# Reading an antibody interface with a Variovorax DUF1488 protein

The starting design is an antibody Fv set against the loops and strands of a DUF1488 domain-containing protein from Variovorax.

Target sequence: MFSEAIHCRDTETVRFAIYPDGFDGPRIIARISDDALHQIFAAPRDDASLAAACQAHFSRIEAKALERHHAAPQTAVLLDTVDFCTEAVAEMSVA

Starting design: VH: EVQLVQSGAEVKKPGASVKVSCKASGYTFTSHGIHWVRQAPGQGLEWIGGILPSTGKAFYRRKFQGRVTMTADTSTSTVYMELSSLRSEDTAVYYCARVGQIKLMFHGPFDYWGQGTLVTVSS VL: DVQVTQSPSSLSASVGDRVTITCRSSQSLVDNVGNNDLSWYLHKPGKAPQLLIYDASNRASGVPDRFSGSGSGTDFTLTISSLQPEDFATYYCLQEYNNPRTFGQGTKVEIK

In silico complex, binder last:
């Protein structure tokens, strides 16, 4: 599953990889903000908790990163709270 | 000081298996991927695959798929590479190498290497 | 698979010489965040390989400043500004843009 994530204090993001064409294809570096992990995915703000939250919710985070990458392949992928506002409501309503 | 210490040389017959160990020290074992690279006599370096000790997940070069297994034992900070159905062309020095945490745990340059393990396959 | 080709395959040089080694990739190694995914290694017989340069131009910790890397996209160069006795070795470039990771064939630097 998700296994590569590193918290980057300097950018206040967790950095991870997606593989749109599979593992033998290009690796795309993507990031998710600490704010999104905290506000959307309830992560405490320490380095380990932020990385763990990205891992715990990776299927949702990866899907959004792939969506952003496919829509704009030449643009860096930085996910933030706005990327999950509708999805956050949907997650709560599934319960 | 970061160190990767590998098990000793092995001599094997065709069709056998070999299991090489790589014991890590001097850093947080689960924070870095470990990859395996080999060098056959008179040849360059060849990437075999890698493992993330934190998850136990391994990824292999396609030519080795089905013959190689990589495992990690976090209690001993040791990674193992097992290569089965050995052939004479598998004779090589096998190196383990740690991924530097510049980009990602699995992806990045190899900042520290083991001393190498000679595996000789001969009838 | 991405192929990388080194030039020359070998060279002879004297202590104090400036040495250049090139690595050419079959495709651009620039990743989506602007880094060139190429590293350089030094390898001596009977010893472990040693990382010299990562991301094409960044010197690894503890590597002398006589080693420098340059280039972008498909063409990369390792330069040793003043060759020292300990620098006689085989040098490899490695692309890490795509899996499988692939090394150049190596460049052997020998004493003249």
């Amino acid at each position: 599953m998700f296994s590569e994530a590193i918290h980057c204090r300097d950018t206040e993001t967790v950095r991870f990889a997606i593989y749109p064409d599979g593992f033998d294809g290009p690796r795309i570096i993507a990031r998710i903000s600490d704010d999104a992990l905290h506000q959307i995915f309830a992560a405490p703000r320490d380095d380990a908790s932020l990385a763990a939250a990205c891992q715990a919710h990776f299927s949702r985070i990866e899907a959004k990163a792939l969506e952003r990458h496919h829509a704009a392949p030449q643009t860096a992928v930085l996910l933030d709270t706005v990327d999950f506002c509708t999805e956050a409501v949907a997650e709560m309503s599934v319960a | 000081e970061v160190q990767l210490v590998q098990s000793g040389a092995e001599v094997k017959k065709p069709g056998a298996s070999v299991k090489v160990s790589c014991k890590a020290s001097g850093y947080t074992f689960t924070s870095h991927g470990i990859h395996w690279v080999r060098q056959a006599p008179g040849q360059g370096l060849e990437w075999i695959g890698g493992i993330l000790p934190s998850t136990g997940k391994a990824f292999y070069r396609r030519k080795f798929q089905g013959r190689v297994t990589m495992t990690a034992d976090t209690s001993t900070s040791t990674v193992y590479m097992e290569l089965s159905s050995l052939r004479s062309e598998d004779t090589a020095v096998y190196y383990c190498a740690r991924v530097g945490q510049i980009k990602l745990m699995f992806h990045g340059p190899f900042d520290y290497w083991g001393q190498g393990t000679l595996v000789t396959v001969s009838s | 698979d991405v192929q990388v080709t080194q030039s020359p395959s070998s060279l002879s040089a004297s202590v104090g010489d400036r040495v250049t080694i090139t690595c050419r990739s079959s495709q651009s190694l620039v990743d989506n965040v602007g880094n060139n995914d190429l590293s350089w290694y030094l390898h001596k017989p009977g010893k472990a390989p040693q990382l010299l340069i990562y991301d094409a131009s960044n010197r690894a910790s503890g590597v002398p400043d006589r080693f420098s890397g340059s280039g972008s996209g498909t063409d990369f160069t390792l330069t040793i500004s003043s060759l020292q006795p300990e620098d006689f070795a085989t040098y490899y470039c490695l692309q890490e843009y795509n899996n499988p990771r692939t090394f150049g064939q190596g460049t052997k630097v020998e004493i003249k």

Numbering runs sequentially along each chain. Antibody residues are marked heavy or light, and all others belong to the target. Heavy CDR3 lies across target Glu4, Ile6 and the strand from Arg15 to Ala17, while the light chain meets target Phe23, Arg27, Ile28 and Ile29.

All structures and binding outcomes here are computed, not measured. Each mutant is made from and compared with the reference, the best design so far.

## Mutant 1

Q: Heavy Leu104 rests against target Glu4, Arg15, Phe16 and Ala17. Is heavy L104K likely to gain or lose affinity?

A: It is predicted to lose affinity and is dropped. No reliable pose emerges, but lysine plausibly suffers from bringing positive charge into a packed site beside Arg15.

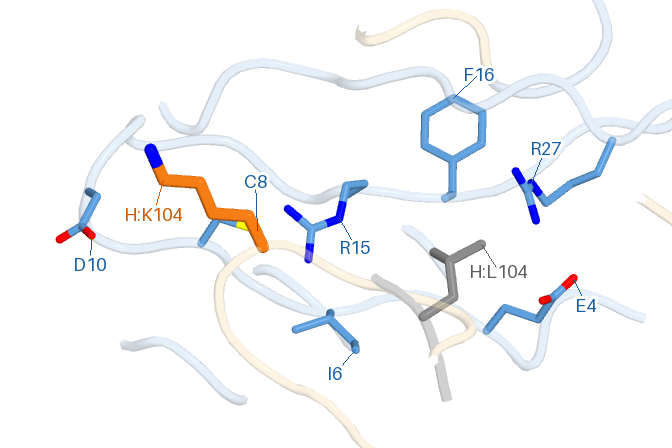
Heavy L104K overlaid on the reference pose near target Glu4, Arg15 and Phe16, with the old side chain gray, the new one orange and target residues blue. The close-ups each come from a single predicted structure, whose polar contacts are dashed; the description keeps to bonds found in a majority of the models.

## Mutant 2

Q: What verdict would you give heavy L104H, which replaces the same leucine against target Glu4 and the Arg15 strand?

A: Strongly unfavourable; predicted binding falls far, so leucine stays. Histidine's placement is uncertain, though its rigid, polar ring may fit poorly where a branched hydrocarbon sits.

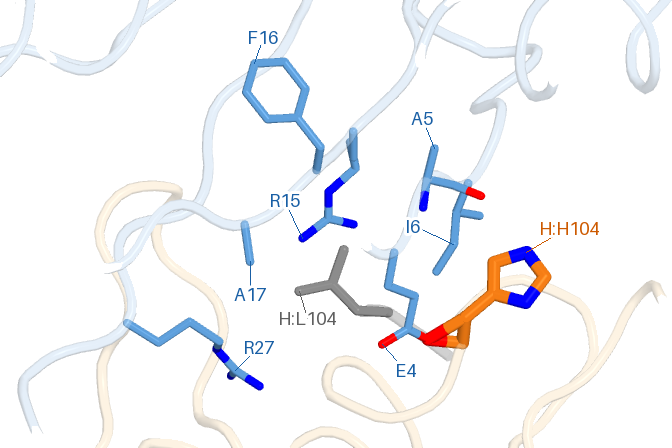
Heavy L104H near target Glu4, Arg15, Phe16 and Ala17.

## Mutant 3

Q: Light Glu96 makes a backbone hydrogen bond to target Arg27. Would light E96H loosen the antibody's grip?

A: No, the modelled grip stays about the same, and the reference stands. Histidine keeps the bond, probably because a backbone contact depends little on the side chain.

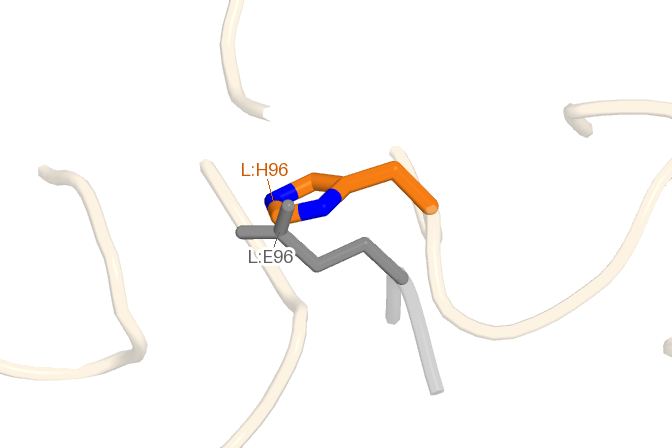
Light E96H, with no target residue near enough to draw.

## Mutant 4

Q: Heavy Gln101 grazes target Ile6. Heavy Lys103 makes a backbone hydrogen bond to Arg15 and lies near the similarly charged Arg27. What happens to binding with heavy Q101F/K103E?

A: Predicted binding decreases, and the pair is dropped. Reversing the charge might seem helpful beside arginine, but no dependable structure explains the loss, and neither change can be blamed alone.

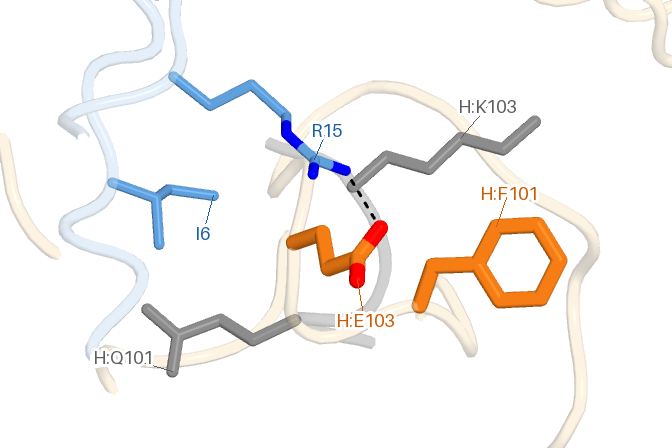
Heavy Q101F/K103E near target Ile6 and Arg15.

## Mutant 5

Q: Heavy L104S shortens the side chain lying against target Glu4, Arg15, Phe16 and Ala17. How does it affect recognition?

A: Recognition is predicted to suffer, so leucine remains. The pose is unresolved, but losses with serine, lysine and histidine together suggest that this site needs nonpolar bulk.

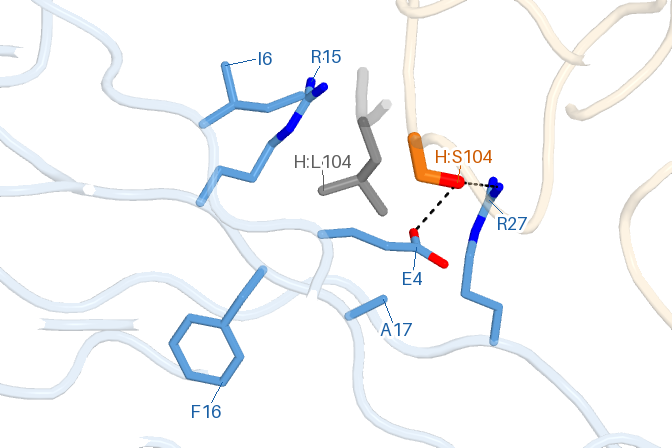
Heavy L104S near target Glu4, Arg15, Phe16 and Ala17.

## Mutant 6

Q: Heavy Ser54 has no lasting target contact. Heavy Met105 touches target Glu4 and Ile6, with a hydrogen bond between its backbone and Glu4's. Is heavy S54G/M105F less sticky?

A: No, it is predicted to be about equally sticky, and is not kept. Glycine stays uninvolved and phenylalanine preserves the packing. The backbone bond disappears, as does light Glu96's to Arg27, suggesting that neither is essential.

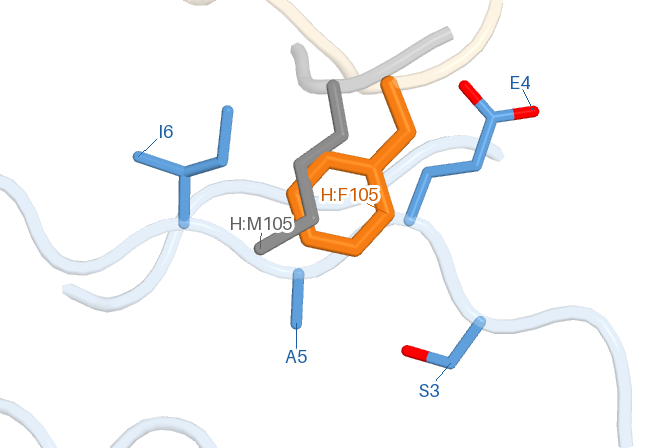
Heavy M105F near target Ser3, Glu4, Ala5 and Ile6.

## Mutant 7

Q: Heavy His107 leans on target Arg27, while light Asn99 touches Phe23 and hydrogen-bonds to its backbone. Is heavy H107Y/light N99L likely to gain or lose affinity?

A: Likely neither; predicted affinity holds, and so does the reference. Tyrosine keeps Arg27 and adds a backbone bond to Glu4. Leucine contacts Phe23 and Asp24 without the hydrogen bond, and heavy Phe106 leaves Glu4. Gains and losses may cancel.

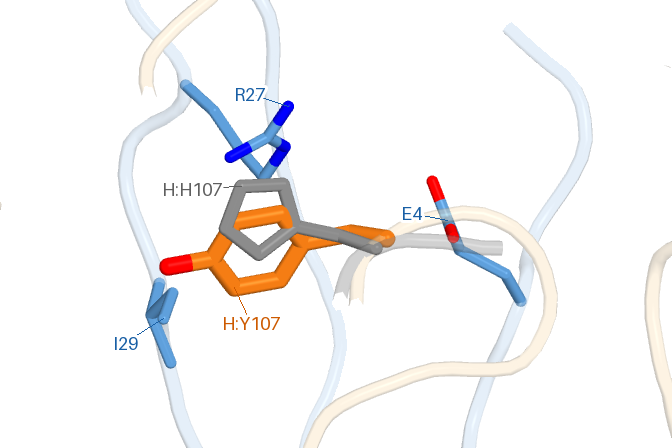
Heavy H107Y near target Glu4, Arg27 and Ile29.

## Mutant 8

Q: Heavy Phe59 sits against target Phe23. What verdict would you give heavy F59Y?

A: Neutral; computed binding is flat, and phenylalanine stays. Tyrosine retains the packing and adds a hydrogen bond to Asp24, which perhaps only repays the cost of displacing water.

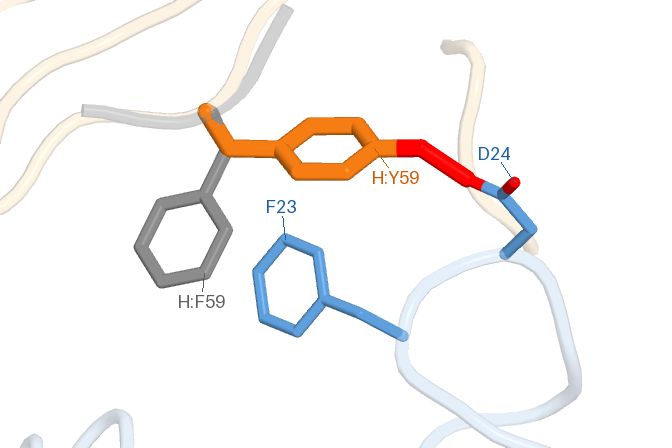
Heavy F59Y near target Phe23 and Asp24.

## Mutant 9

Q: Light Asn32 nestles against target Ile28 and Ile29 and hydrogen-bonds to the Ile29 backbone. Would light N32M lose grip?

A: Yes, the predicted grip loosens greatly, and the change is dropped. The complex cannot be placed with confidence. Methionine is longer and lacks asparagine's amide, so it probably forfeits the bond to the strand.

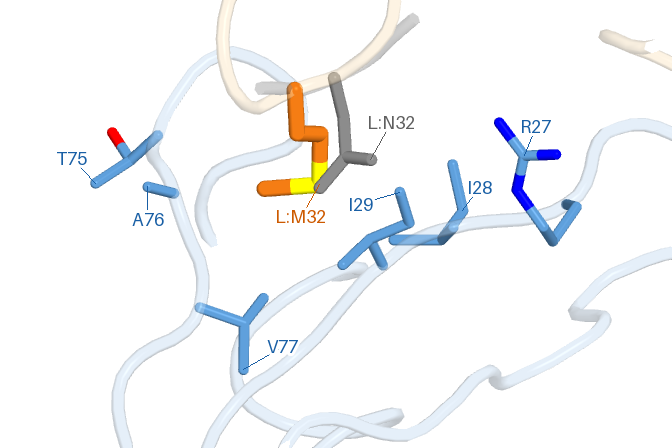
Light N32M overlaid on the reference pose near target Arg27, Ile28 and Ile29.

## Mutant 10

Q: Light Tyr97 only brushes target Pro26 and Arg27. What happens to binding with light Y97M?

A: Predicted binding stays put, leaving the reference unchanged. Methionine skims Gly25, Pro26 and Arg27, while light Glu96 loses its backbone bond to Arg27. One marginal contact apparently substitutes for another.

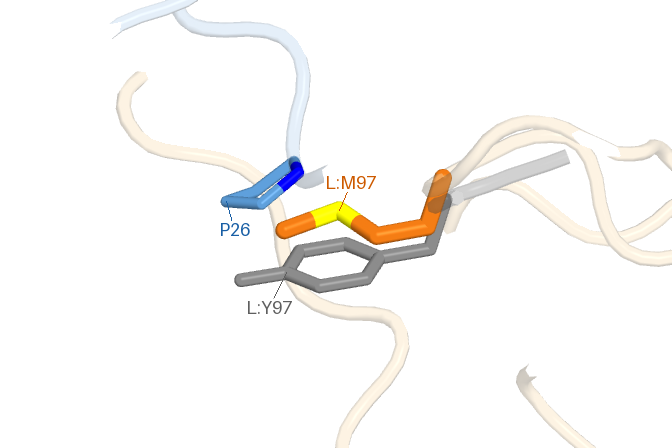
Light Y97M near target Pro26.

## Mutant 11

Q: Light Asp37 forms a salt bridge with target Arg27. How does light D37I affect recognition?

A: Predicted recognition improves, and this mutant becomes the reference. Isoleucine hardly reaches Arg27, and light Asp31 loses its salt bridge to that residue too. However, heavy Lys103 no longer sits close to Arg27, and heavy Phe59 gains contact with Asp24. Reduced repulsion and new packing may outweigh the lost bridges.

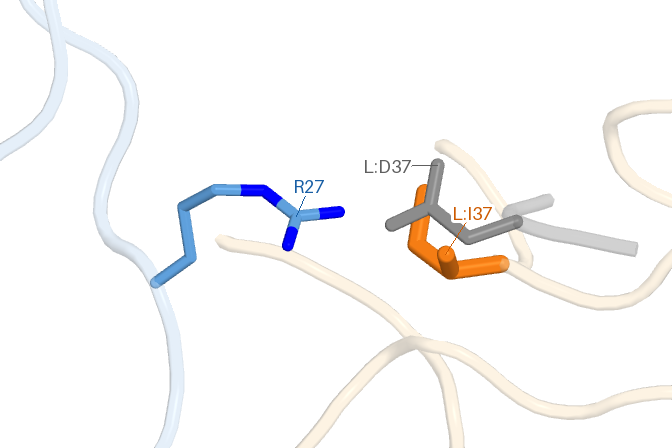
Light D37I near target Arg27.

## Mutant 12

Q: Heavy Met105 lies against target Glu4 and Ile6 and shares a backbone hydrogen bond with Glu4. Does heavy M105P make the antibody less sticky?

A: No, it is predicted to be stickier and becomes the reference. Proline contacts Glu4, Ala5 and Ile6 without that bond. Heavy Ile102 loses its bond to Arg15, heavy Leu104 its contact with Ala17, and heavy Phe106 its contact with Glu4. Proline's ring may more than compensate by holding the loop in a suitable shape.

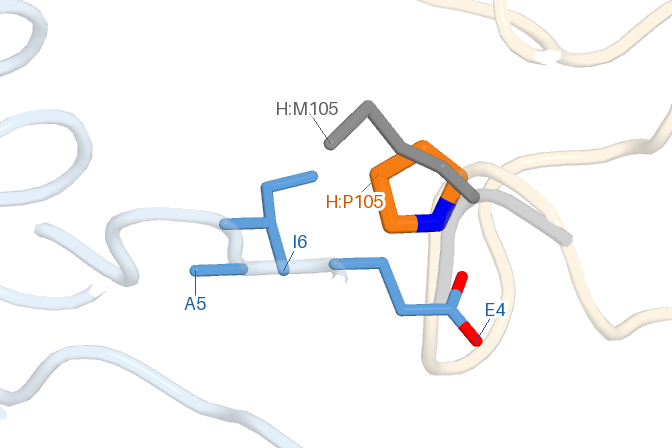
Heavy M105P near target Glu4, Ala5 and Ile6.

## Mutant 13

Q: Light Asn32 touches target Ile28 and Ile29 and bonds to the latter's backbone, while light Tyr97 now rests on Pro26 and Arg27. Is light N32D/Y97F likely to gain or lose affinity?

A: It is predicted to lose a great deal and is dropped, with no trustworthy pose. Aspartate's side chain cannot donate asparagine's hydrogen bond, an explanation consistent with light N32M, although light Y97F may contribute.

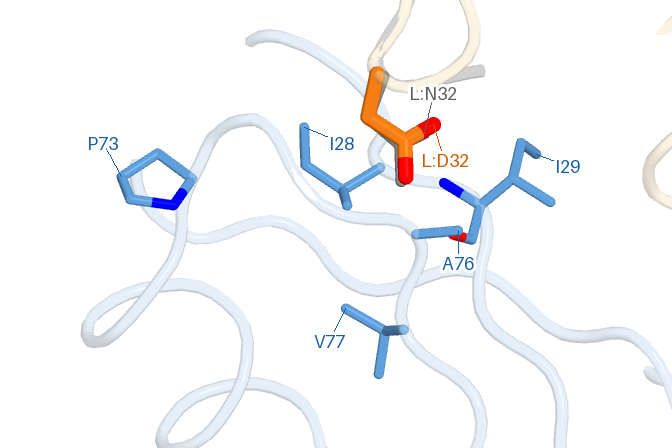
Light N32D overlaid on the reference pose near target Ile28 and Ile29.

## Mutant 14

Q: Heavy Leu52 makes only glancing contact with target Phe2, Ser3 and Glu4. What verdict would you give heavy L52I?

A: Strongly unfavourable; computed binding drops sharply, so leucine stays. Isoleucine grazes only Phe2. Heavy Lys57 moves from Phe2 to Phe23, heavy Gln101 leaves Ile6, and light Glu96 loses a salt bridge to Arg27. Heavy Phe106 regains Glu4, and heavy His107 adds a backbone bond to Arg27. Branching nearer the backbone may shift the surrounding loops.

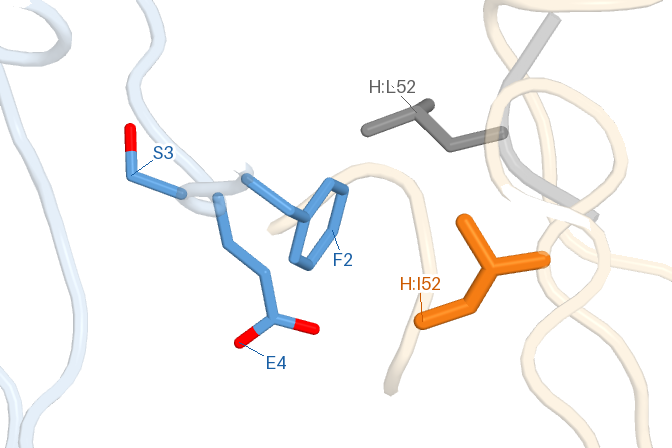
Heavy L52I near target Phe2, Ser3 and Glu4.

## Mutant 15

Q: Heavy Leu104 now contacts target Glu4, Arg15, Phe16 and Ile29. Would heavy L104K lose grip in this setting?

A: Yes, the modelled grip loosens greatly, and the change is dropped. No clear pose results, but the site still appears to require a nonpolar side chain.

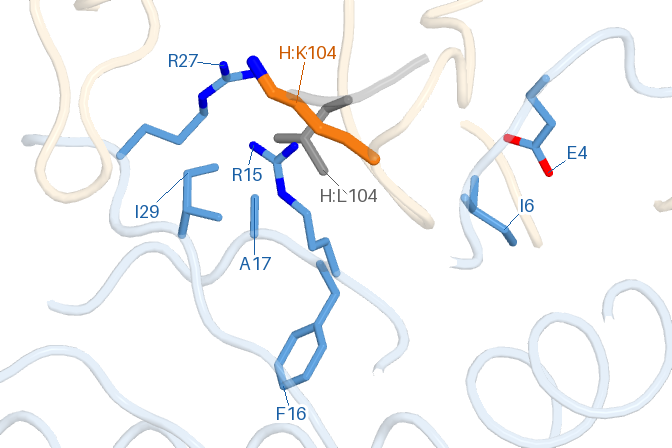
Heavy L104K near target Glu4, Arg15, Phe16 and Ile29.

## Mutant 16

Q: Heavy Ile102 just reaches target Arg15, and light Ile37 just reaches Arg27. What happens to binding with heavy I102Q/light I37D?

A: Predicted binding stays about level, and the reference stands. Glutamine makes a backbone bond to Arg15, and aspartate restores its salt bridge. Heavy Leu52 gains Glu4 and heavy Leu104 regains Ala17, but heavy Lys103 again approaches Arg27 and light Glu96 loses its bridge. Given mutant 11, glutamine may offset a cost of aspartate, though neither is isolated here.

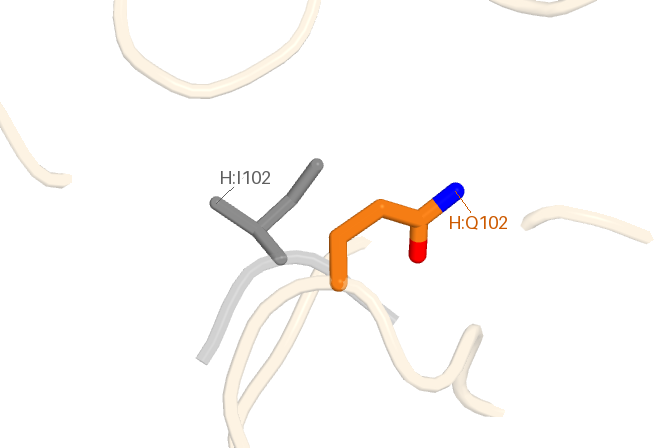
Heavy I102Q, with no target residue near enough to draw.

## Mutant 17

Q: Heavy Lys57 rests on target Phe2, while light Asn98 skims Asp24, Gly25 and Pro26. How does heavy K57N/light N98I affect recognition?

A: Predicted recognition improves greatly, making this the reference. Asparagine keeps the Phe2 contact, and isoleucine settles against Gly25 and Pro26. Heavy Leu52 and heavy Phe106 gain packing with Glu4, and light Tyr97 adds a backbone bond to Arg27. Nonpolar cover for the target loop and removal of a charge may both help, but their shares cannot be separated.

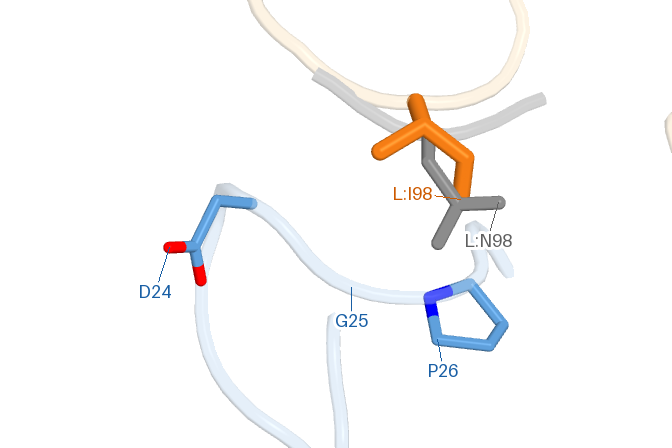
Light N98I near target Asp24, Gly25 and Pro26.

## What this target wants

The best design is mutant 17, carrying heavy K57N/M105P and light D37I/N98I. Its interface is confidently modelled, and its predicted binding is far better than the start's.

Final design: VH: EVQLVQSGAEVKKPGASVKVSCKASGYTFTSHGIHWVRQAPGQGLEWIGGILPSTGNAFYRRKFQGRVTMTADTSTSTVYMELSSLRSEDTAVYYCARVGQIKLPFHGPFDYWGQGTLVTVSS VL: DVQVTQSPSSLSASVGDRVTITCRSSQSLVDNVGNNILSWYLHKPGKAPQLLIYDASNRASGVPDRFSGSGSGTDFTLTISSLQPEDFATYYCLQEYINPRTFGQGTKVEIK

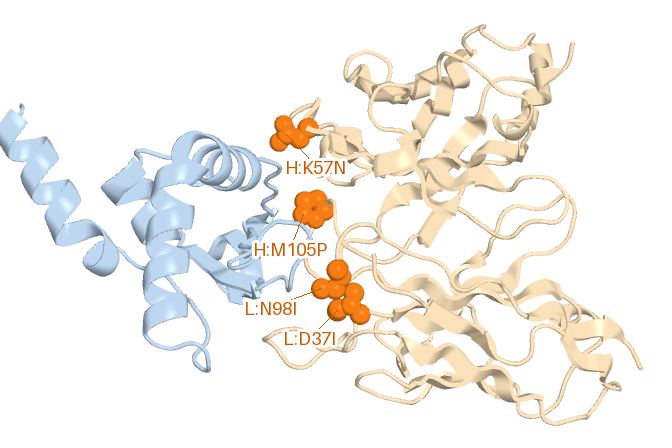
The final complex, with the target pale blue, the antibody pale orange and side chains that differ from the start as orange spheres.

Along the target's strands, the predictions favour nonpolar leucine at heavy 104, against Arg15, Phe16 and Ile29, and asparagine at light 32, bonding to the Ile29 backbone. Around target Glu4 they favour leucine at heavy 52 and proline at heavy 105. Isoleucine at light 98, covering Gly25 and Pro26, is favoured together with asparagine at heavy 57. Near Arg27, isoleucine at light 37 outperforms aspartate when changed alone, and light Glu96 supplies the final salt bridge.

The predictions argue against polar or charged residues at heavy 104, losing the amide at light 32, and even the conservative swap to isoleucine at heavy 52. An extra hydrogen bond or salt bridge does not by itself promise better predicted binding.